The target is a head-tail adaptor protein.

Target sequence: MVKQYPYILKLFQEAEATFNQATAEWEGGEAKWVTISYCRDEINGGGSKITKTDGEAYVYSAVVYAPKHCPSINTGAKIQVWNGNVLRLEATVQRFAKEQLHTRIWV

Starting binder: GPLEELEEEYQAEMREMMAFAAEFLENPPPDETPEVTRILRKIYARAALEIYREYLELRAELEAA

Backbone model:
């Protein structure tokens, strides 16, 4: 854990509803933004590309860096980056890479 | 030996991940609900299983050598 990650990374989670047999009612199931890590986002000022899973080049909007233990995030998931109460970005994950020293997420 | 080294690396990695997870579970965001806590615990349980699965793969390679 290092101070180079000043922002908060949230992941959009669709919670599964559960059936309560005692009440015969479905409980939960509300979609939630869940804080899963610290992070830092960097806008793609240079127009760099990544290769998507279908082999096409994609000029990403930003890369989000997180500590190496940031939980894995699927392509297609929605994320947010917050600086306190200020939303810095909301985007769909195009690529996720867990590396030895950090995690990178392209959007 | 190599198995002892692998075991030490696995235990250290798991310890580091659990310490990371604890930071978010013990200091929840202001808008946290019990459902959000449950979701976060499931997310970190999956992360722990990924570490364990990687350890099992590496151990199997050592045992096959």
């Amino acid at each position: 854990m290092v101070k180079q990650y000043p922002y908060i990374l949230k992941l959009f989670q669709e919670a599964e509803a559960t059936f309560n047999q005692a009440t015969a009612e479905w409980e939960g199931g509300e979609a939630k933004w869940v804080t899963i890590s610290y992070c830092r986002d960097e806008i793609n000022g240079g127009g760099s590309k990544i290769t998507k899973t279908d082999g096409e080049a994609y000029v990403y909007s930003a890369v989000v860096y997180a500590p190496k233990h940031c939980p894995s995030i699927n392509t297609g998931a929605k994320i947010q980056v917050w600086n306190g109460n200020v939303l810095r970005l909301e985007a769909t994950v195009q690529r996720f890479a867990k590396e030895q020293l950090h995690t990178r997420i392209w959007v | 030996g190599p198995l002892e080294e692998l075991e030490e690396e696995y235990q250290a990695e798991m310890r580091e991940m659990m310490a990371f997870a604890a930071e978010f579970l013990e200091n929840p965001p202001p808008d946290e609900t019990p459902e959000v806590t449950r979701i976060l615990r499931k997310i970190y349980a999956r992360a722990a299983l990924e570490i364990y699965r990687e350890y099992l793969e590496l151990r199997a390679e050592l045992e096959a050598a």

Every structure and binding call here comes from prediction, not measurement.

Problem: Does K42R, in the binder's second helix, do anything to predicted binding at all?

Solution: Not really, it's neutral. K42 has no steady contact with the target, and arginine only grazes target E16. The edit keeps the positive charge and adds little else, so the starting design remains the incumbent, the best so far.

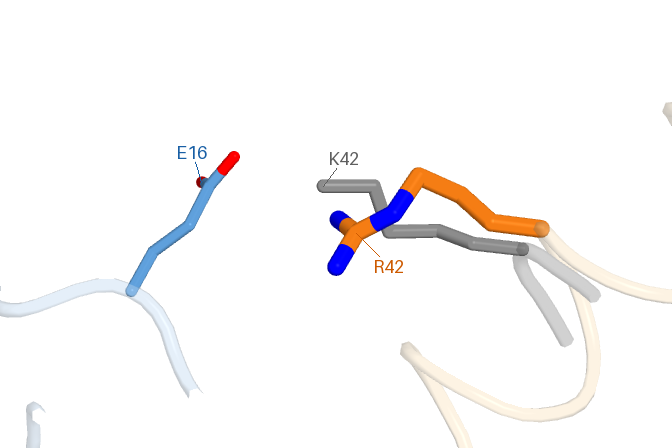
K42R beside target E16, with the old side chain in gray, the new one in orange and target residues in blue. Here and below, any dashes link polar atoms that lie close in one sampled model; the text goes by what most predictions agree on, which may be fewer bonds.

Problem: Does I39L, also in the second helix, help or hurt?

Solution: Neither, by prediction. I39 rests against target Q13 and K32, and leucine keeps these while reaching A15 and V34. The two side chains are equally large and similarly greasy, which may be why the wider reach earns nothing. I39 stays.

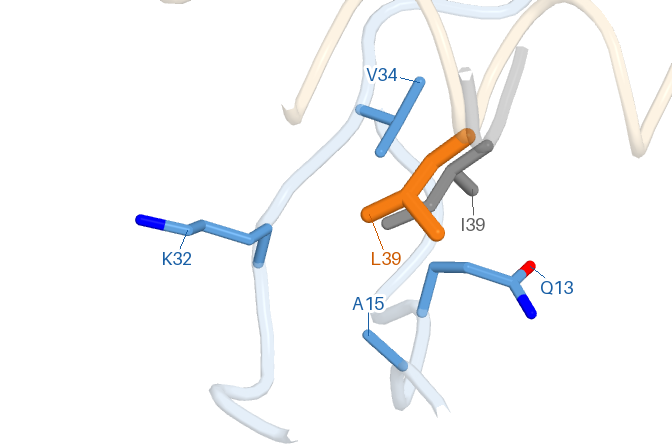
I39L with target Q13, A15, K32 and V34.

Problem: Does F20L/F24Y/E35D/I39R raise predicted binding?

Solution: It doesn't; it lowers it sharply. In the incumbent's first helix, F20 lies against target S37, P67, H69 and C70, and F24 covers the target strand from T35 to Y38. In the second helix, E35 brushes the target around K32, and I39 leans on Q13 and K32. The mutant cannot be placed reliably, so its contacts are unknown. Losing the ring at 20 or bringing a positive charge near target K32 could be costly, but no edit can be singled out.

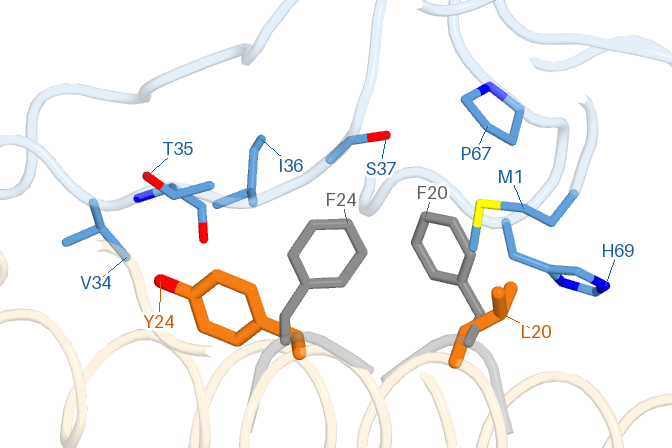
F24Y and F20L, with the mutant laid onto the earlier design's pose, near target V34 to S37, P67 and H69.

Problem: Would swapping the incumbent for E13S/F24M/E35Y/E50Y improve our hit?

Solution: No, a large predicted setback. Again no dependable pose emerges. The edits remove binder E13's salt bridge to target K68, F24's ring on the strand and E50's hydrogen bond to target S72, while adding bulk at the lightly engaged position 35. Disturbing several footholds at once may simply be too much. The starting design stands.

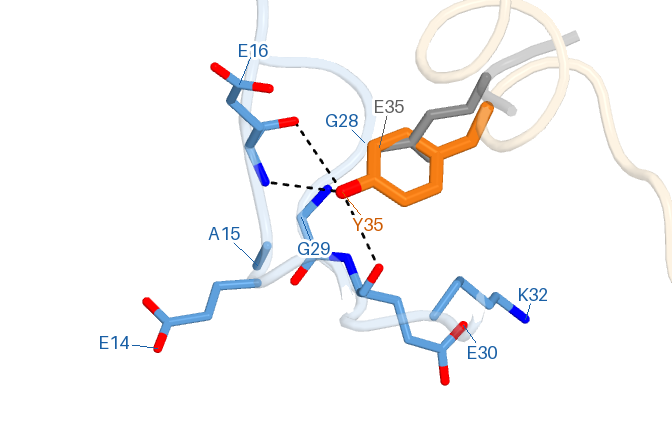
E35Y among target E14 to E16, G28 to E30 and K32.

Problem: Is the predicted effect of P29E, in the loop between the binder's helices, enhancing, neutral or detrimental?

Solution: Enhancing. P29 only skims target T35, whereas glutamate forms a hydrogen bond with it. Proline's side chain has no polar group to offer a threonine, so the new bond is a plausible source of the gain, though a more flexible loop could also matter. This mutant becomes the incumbent.

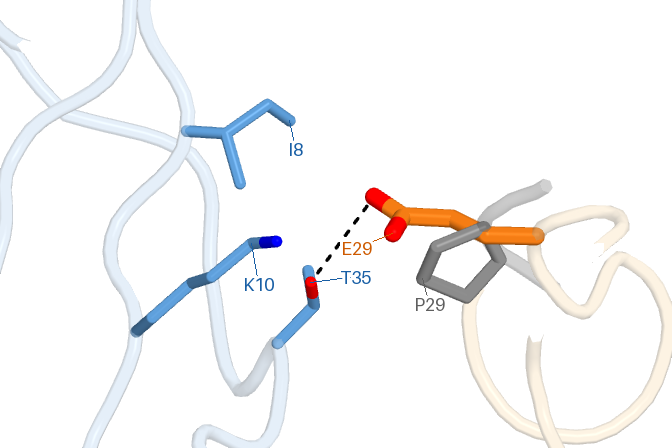
P29E with target I8, K10 and T35.

Problem: Does E57R, far along the second helix, change predicted binding at all?

Solution: Not really. Neither glutamate nor arginine makes lasting contact with the target here, which probably explains why even a reversal of charge goes unnoticed. E57 stays.

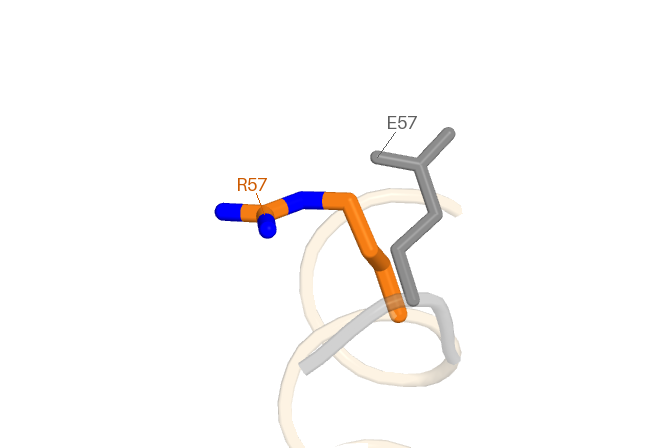
E57R, with no target residue close enough to be drawn.

Problem: Does E35A, near the start of the second helix, help or hurt?

Solution: Neither, as modelled. E35 brushes target A15, E16, G28, G29 and K32, and alanine keeps only a faint touch on K32. Elsewhere, binder E29 loses its hydrogen bond to target T35, binder E32 bonds to that threonine's side chain and backbone, and I39 meets target V34. The glutamate at 35 appears dispensable, and the loop seems to have more than one way to hold T35. The incumbent is unchanged.

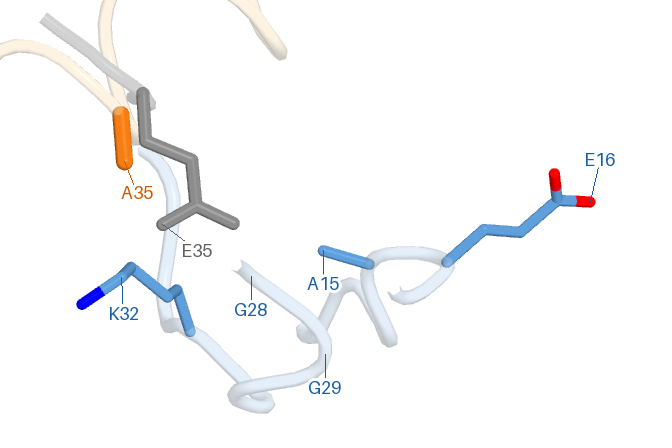
E35A with target A15, E16, G28, G29 and K32.

Problem: Does E16D/F24L/E35L/I39L raise predicted binding?

Solution: It doesn't; it lowers it. Binder E16 pairs with target K68 and rests on H69, while the shorter aspartate merely grazes H69. F24 spans target T35 to Y38, but leucine reaches only I36. L35 settles on target A15, L39 sits more loosely against Q13 than isoleucine does, and F20 trades target C70 for Y38. I39L alone is neutral earlier, so the shrunken first-helix side chains are reasonable suspects, although neither is tested alone. The mutant is dropped.

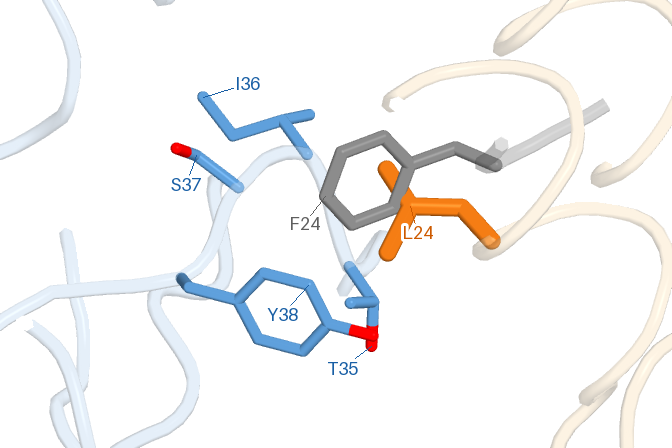
F24L over target T35, I36, S37 and Y38.

Problem: Would replacing the incumbent with V36M/L40K, both in the second helix, improve our hit?

Solution: Yes, a predicted improvement. The contacts do not readily explain it. V36 touches target K32 and V34, and methionine keeps only K32; L40 touches V34 and I36, and lysine keeps only V34. Binder A47, meanwhile, comes to rest on target P71. Longer, flexible side chains may let the helix seat differently, but the credit belongs to the pair. Both edits are carried forward.

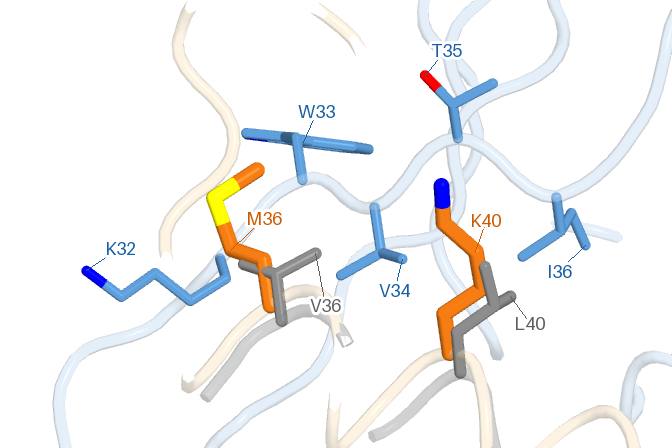
V36M and L40K along target K32 to I36.

Problem: How does F24Y, in the first helix, affect predicted affinity: is it enhancing, neutral or detrimental?

Solution: Enhancing. Phenylalanine contacts target T35 through Y38, while tyrosine concentrates on T35 and Y38, and neighboring F20 picks up target I36 and Y38. Binder E16 loses its hold on K68 and H69, as E13 packs against K68. Tyrosine keeps the flat ring, and its hydroxyl may suit this partly polar surface, although no hydrogen bond from it appears. The edit joins the incumbent, even though it is also part of an earlier mutant that fares badly: a group's result need not hold for each member.

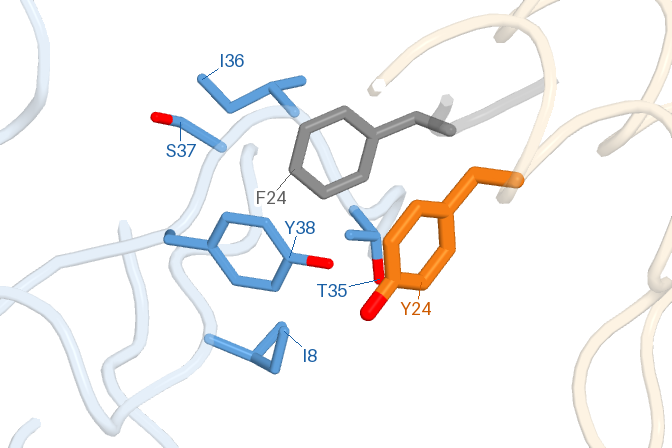
F24Y with target I8 and T35 to Y38.

Problem: Does E23F, one position earlier in the same helix, do anything to predicted binding?

Solution: Yes, it weakens it greatly. E23 hydrogen-bonds to target Y38; phenylalanine packs against that tyrosine but cannot make the bond. Losing the polar partner may matter, as may crowding a third ring beside F20 and Y24, though the contacts alone hardly account for so large a drop. E23 stays.

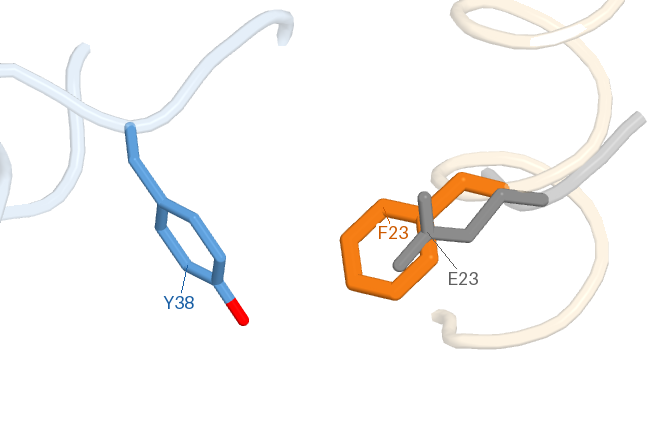
E23F beside target Y38, with the old binder laid onto the new pose.

Problem: Does Y44D, in the middle of the second helix, help or hurt?

Solution: It hurts predicted binding badly. Y44 reaches the backbone of target T35 with a hydrogen bond. Aspartate instead bonds to target Y38 and H69 and packs on Y38, but with the binder in a different pose. A short, charged side chain probably cannot replace tyrosine's reach and bulk, and the new bonds do not make up for the lost arrangement. Y44 stays.

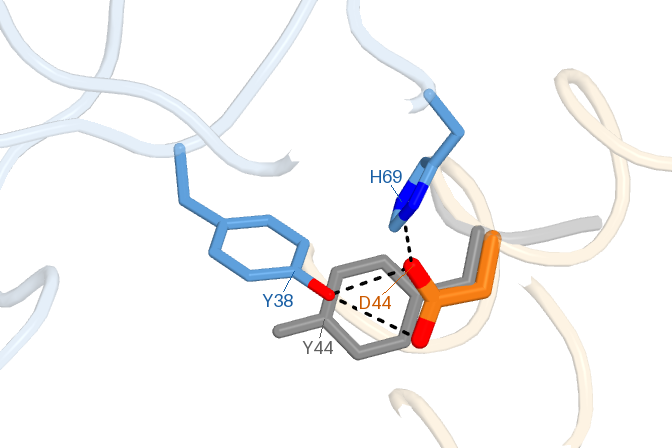
Y44D with target Y38 and H69, the old binder laid onto the new pose.

Problem: Does E8R/M17L/E32Q/K42R raise predicted binding?

Solution: It does. Position 8 in the first helix and position 32 in the loop have no steady target contact before or after. L17 rests on target H69 just as methionine does. R42 forms a salt bridge with target E16, where lysine has no partner. Binder M36 and I43 take over target V34 from K40, and R46 loses a hydrogen bond to the backbone of target S72. The salt bridge is a tempting explanation, but K42R alone is neutral in the starting design, so it may depend on its surroundings. All four edits enter the incumbent.

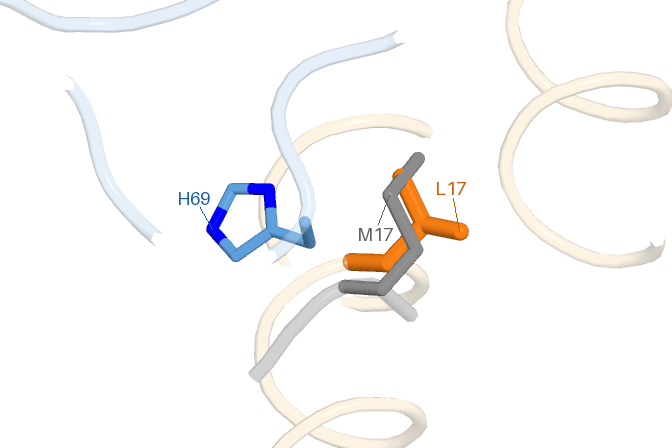
M17L against target H69.

Problem: Would trading the incumbent for A12Q, in the first helix, improve our hit?

Solution: No, it's predicted to be a lateral change. Neither alanine nor the longer, polar glutamine engages the target, and both are comfortable in a helix. A12 stays.

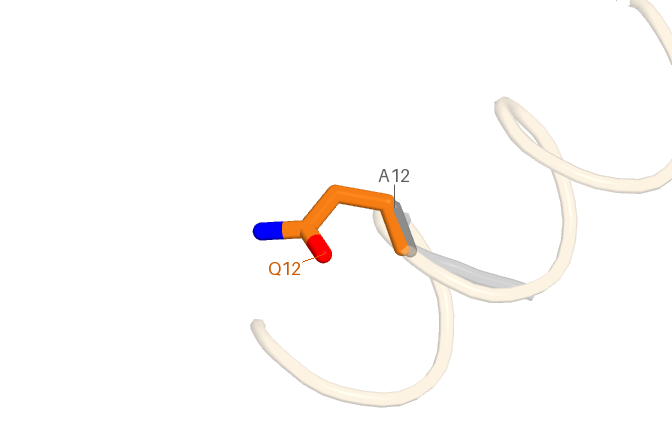
A12Q, with no target residue near enough to show.

Problem: Is M18L/E63L, with one edit in each helix, predicted to be enhancing, neutral or detrimental?

Solution: Neutral. Both positions stay clear of the target. Elsewhere, binder R46 regains its bond to the backbone of target S72, while E50 loses a salt bridge to target K98. These shifts may offset each other or simply matter little. Neither edit is kept.

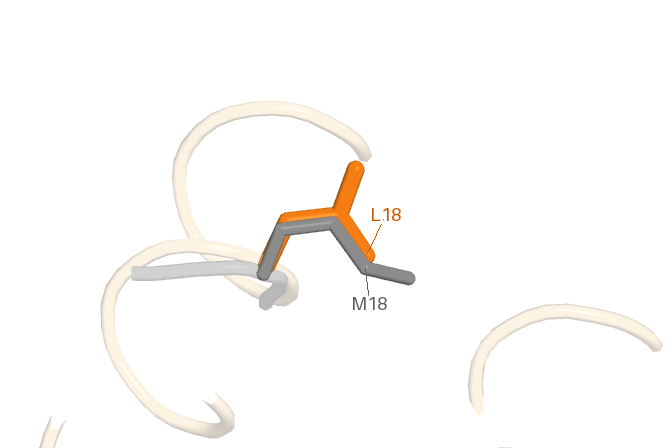
M18L, with no target residue within drawing distance.

Problem: Does E23S/E50P do anything to predicted binding?

Solution: Yes, it weakens it severely. The mutant has no trustworthy placement on the target. In the incumbent, E23 now only grazes target Y38, while E50 hydrogen-bonds to the side chain and backbone of target S72 and pairs with K98. Proline removes those interactions and, lacking a backbone NH, tends to break a helix. That makes it the likelier cause, though E23S cannot be cleared. The incumbent holds.

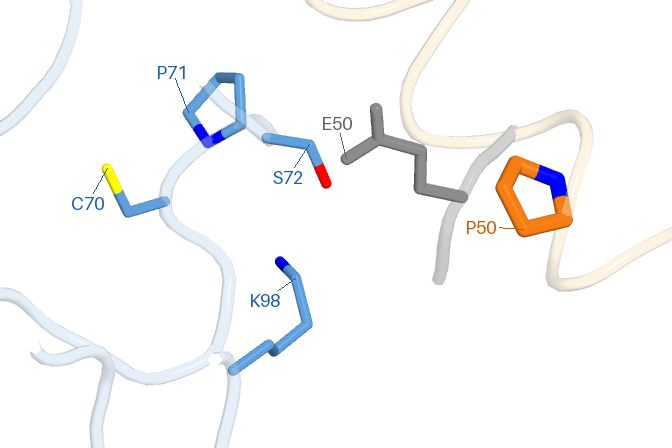
E50P with target C70, P71, S72 and K98.

Problem: Does M18L/E50D help or hurt?

Solution: Neither, according to the prediction. L18 again makes no steady contact. The shorter D50 barely reaches target S72 and gives up K98, but binder E13 and E54 form salt bridges to that lysine instead. E50's particular bonds therefore seem replaceable when other acids can step in, which fits the idea that proline's harm would come through the helix. The incumbent stays.

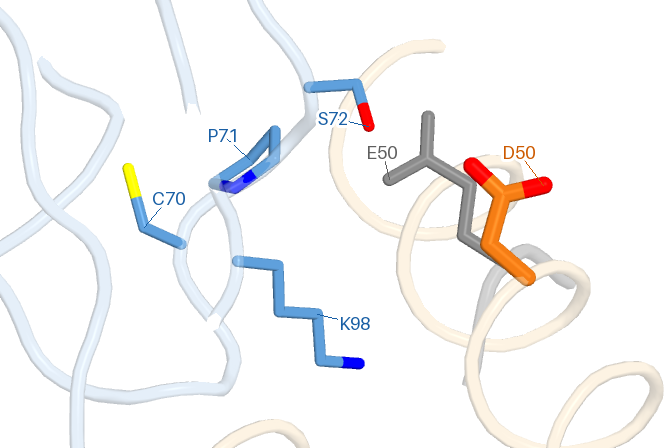
E50D with target C70, P71, S72 and K98.

The best design overall carries E8R/M17L/F24Y/P29E/E32Q/V36M/L40K/K42R. It is predicted to bind far better than the start, and its interface is modelled with confidence.

Final binder: GPLEELEREYQAEMRELMAFAAEYLENPEPDQTPEMTRIKRRIYARAALEIYREYLELRAELEAA

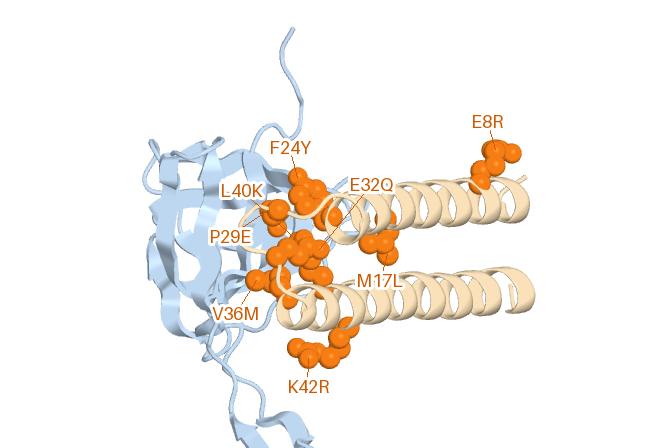
The whole final complex, with the target in pale blue, the binder in pale orange and side chains that differ from the start as orange spheres.

The predictions favor a binder that covers the target strand from V34 to Y38 with aromatic side chains and reaches it with hydrogen bonds. Binder F20 and Y24 supply the cover, with tyrosine preferred to phenylalanine at 24. Y44 bonds to the backbone of target T35, and a glutamate at loop position 29 gives that threonine another partner.

Around this center, the favored design sets nonpolar M36, I39 and I43 against target V34, I43 and A47 against P71, and L17 and I51 against H69. Complementary charges complete it: binder E13 with target K68, R42 with target E16, and E50 or nearby acids with target K98. These pairings have less individual support than the edits at 24 and 29.

The predictions argue against phenylalanine at 23 and aspartate at 44 and, less directly, against proline within the second helix or giving up the rings at 20 and 24. The edits tried at binder positions 12, 18, 57 and 63, which make no steady contact with the target, leave predicted binding about where it is.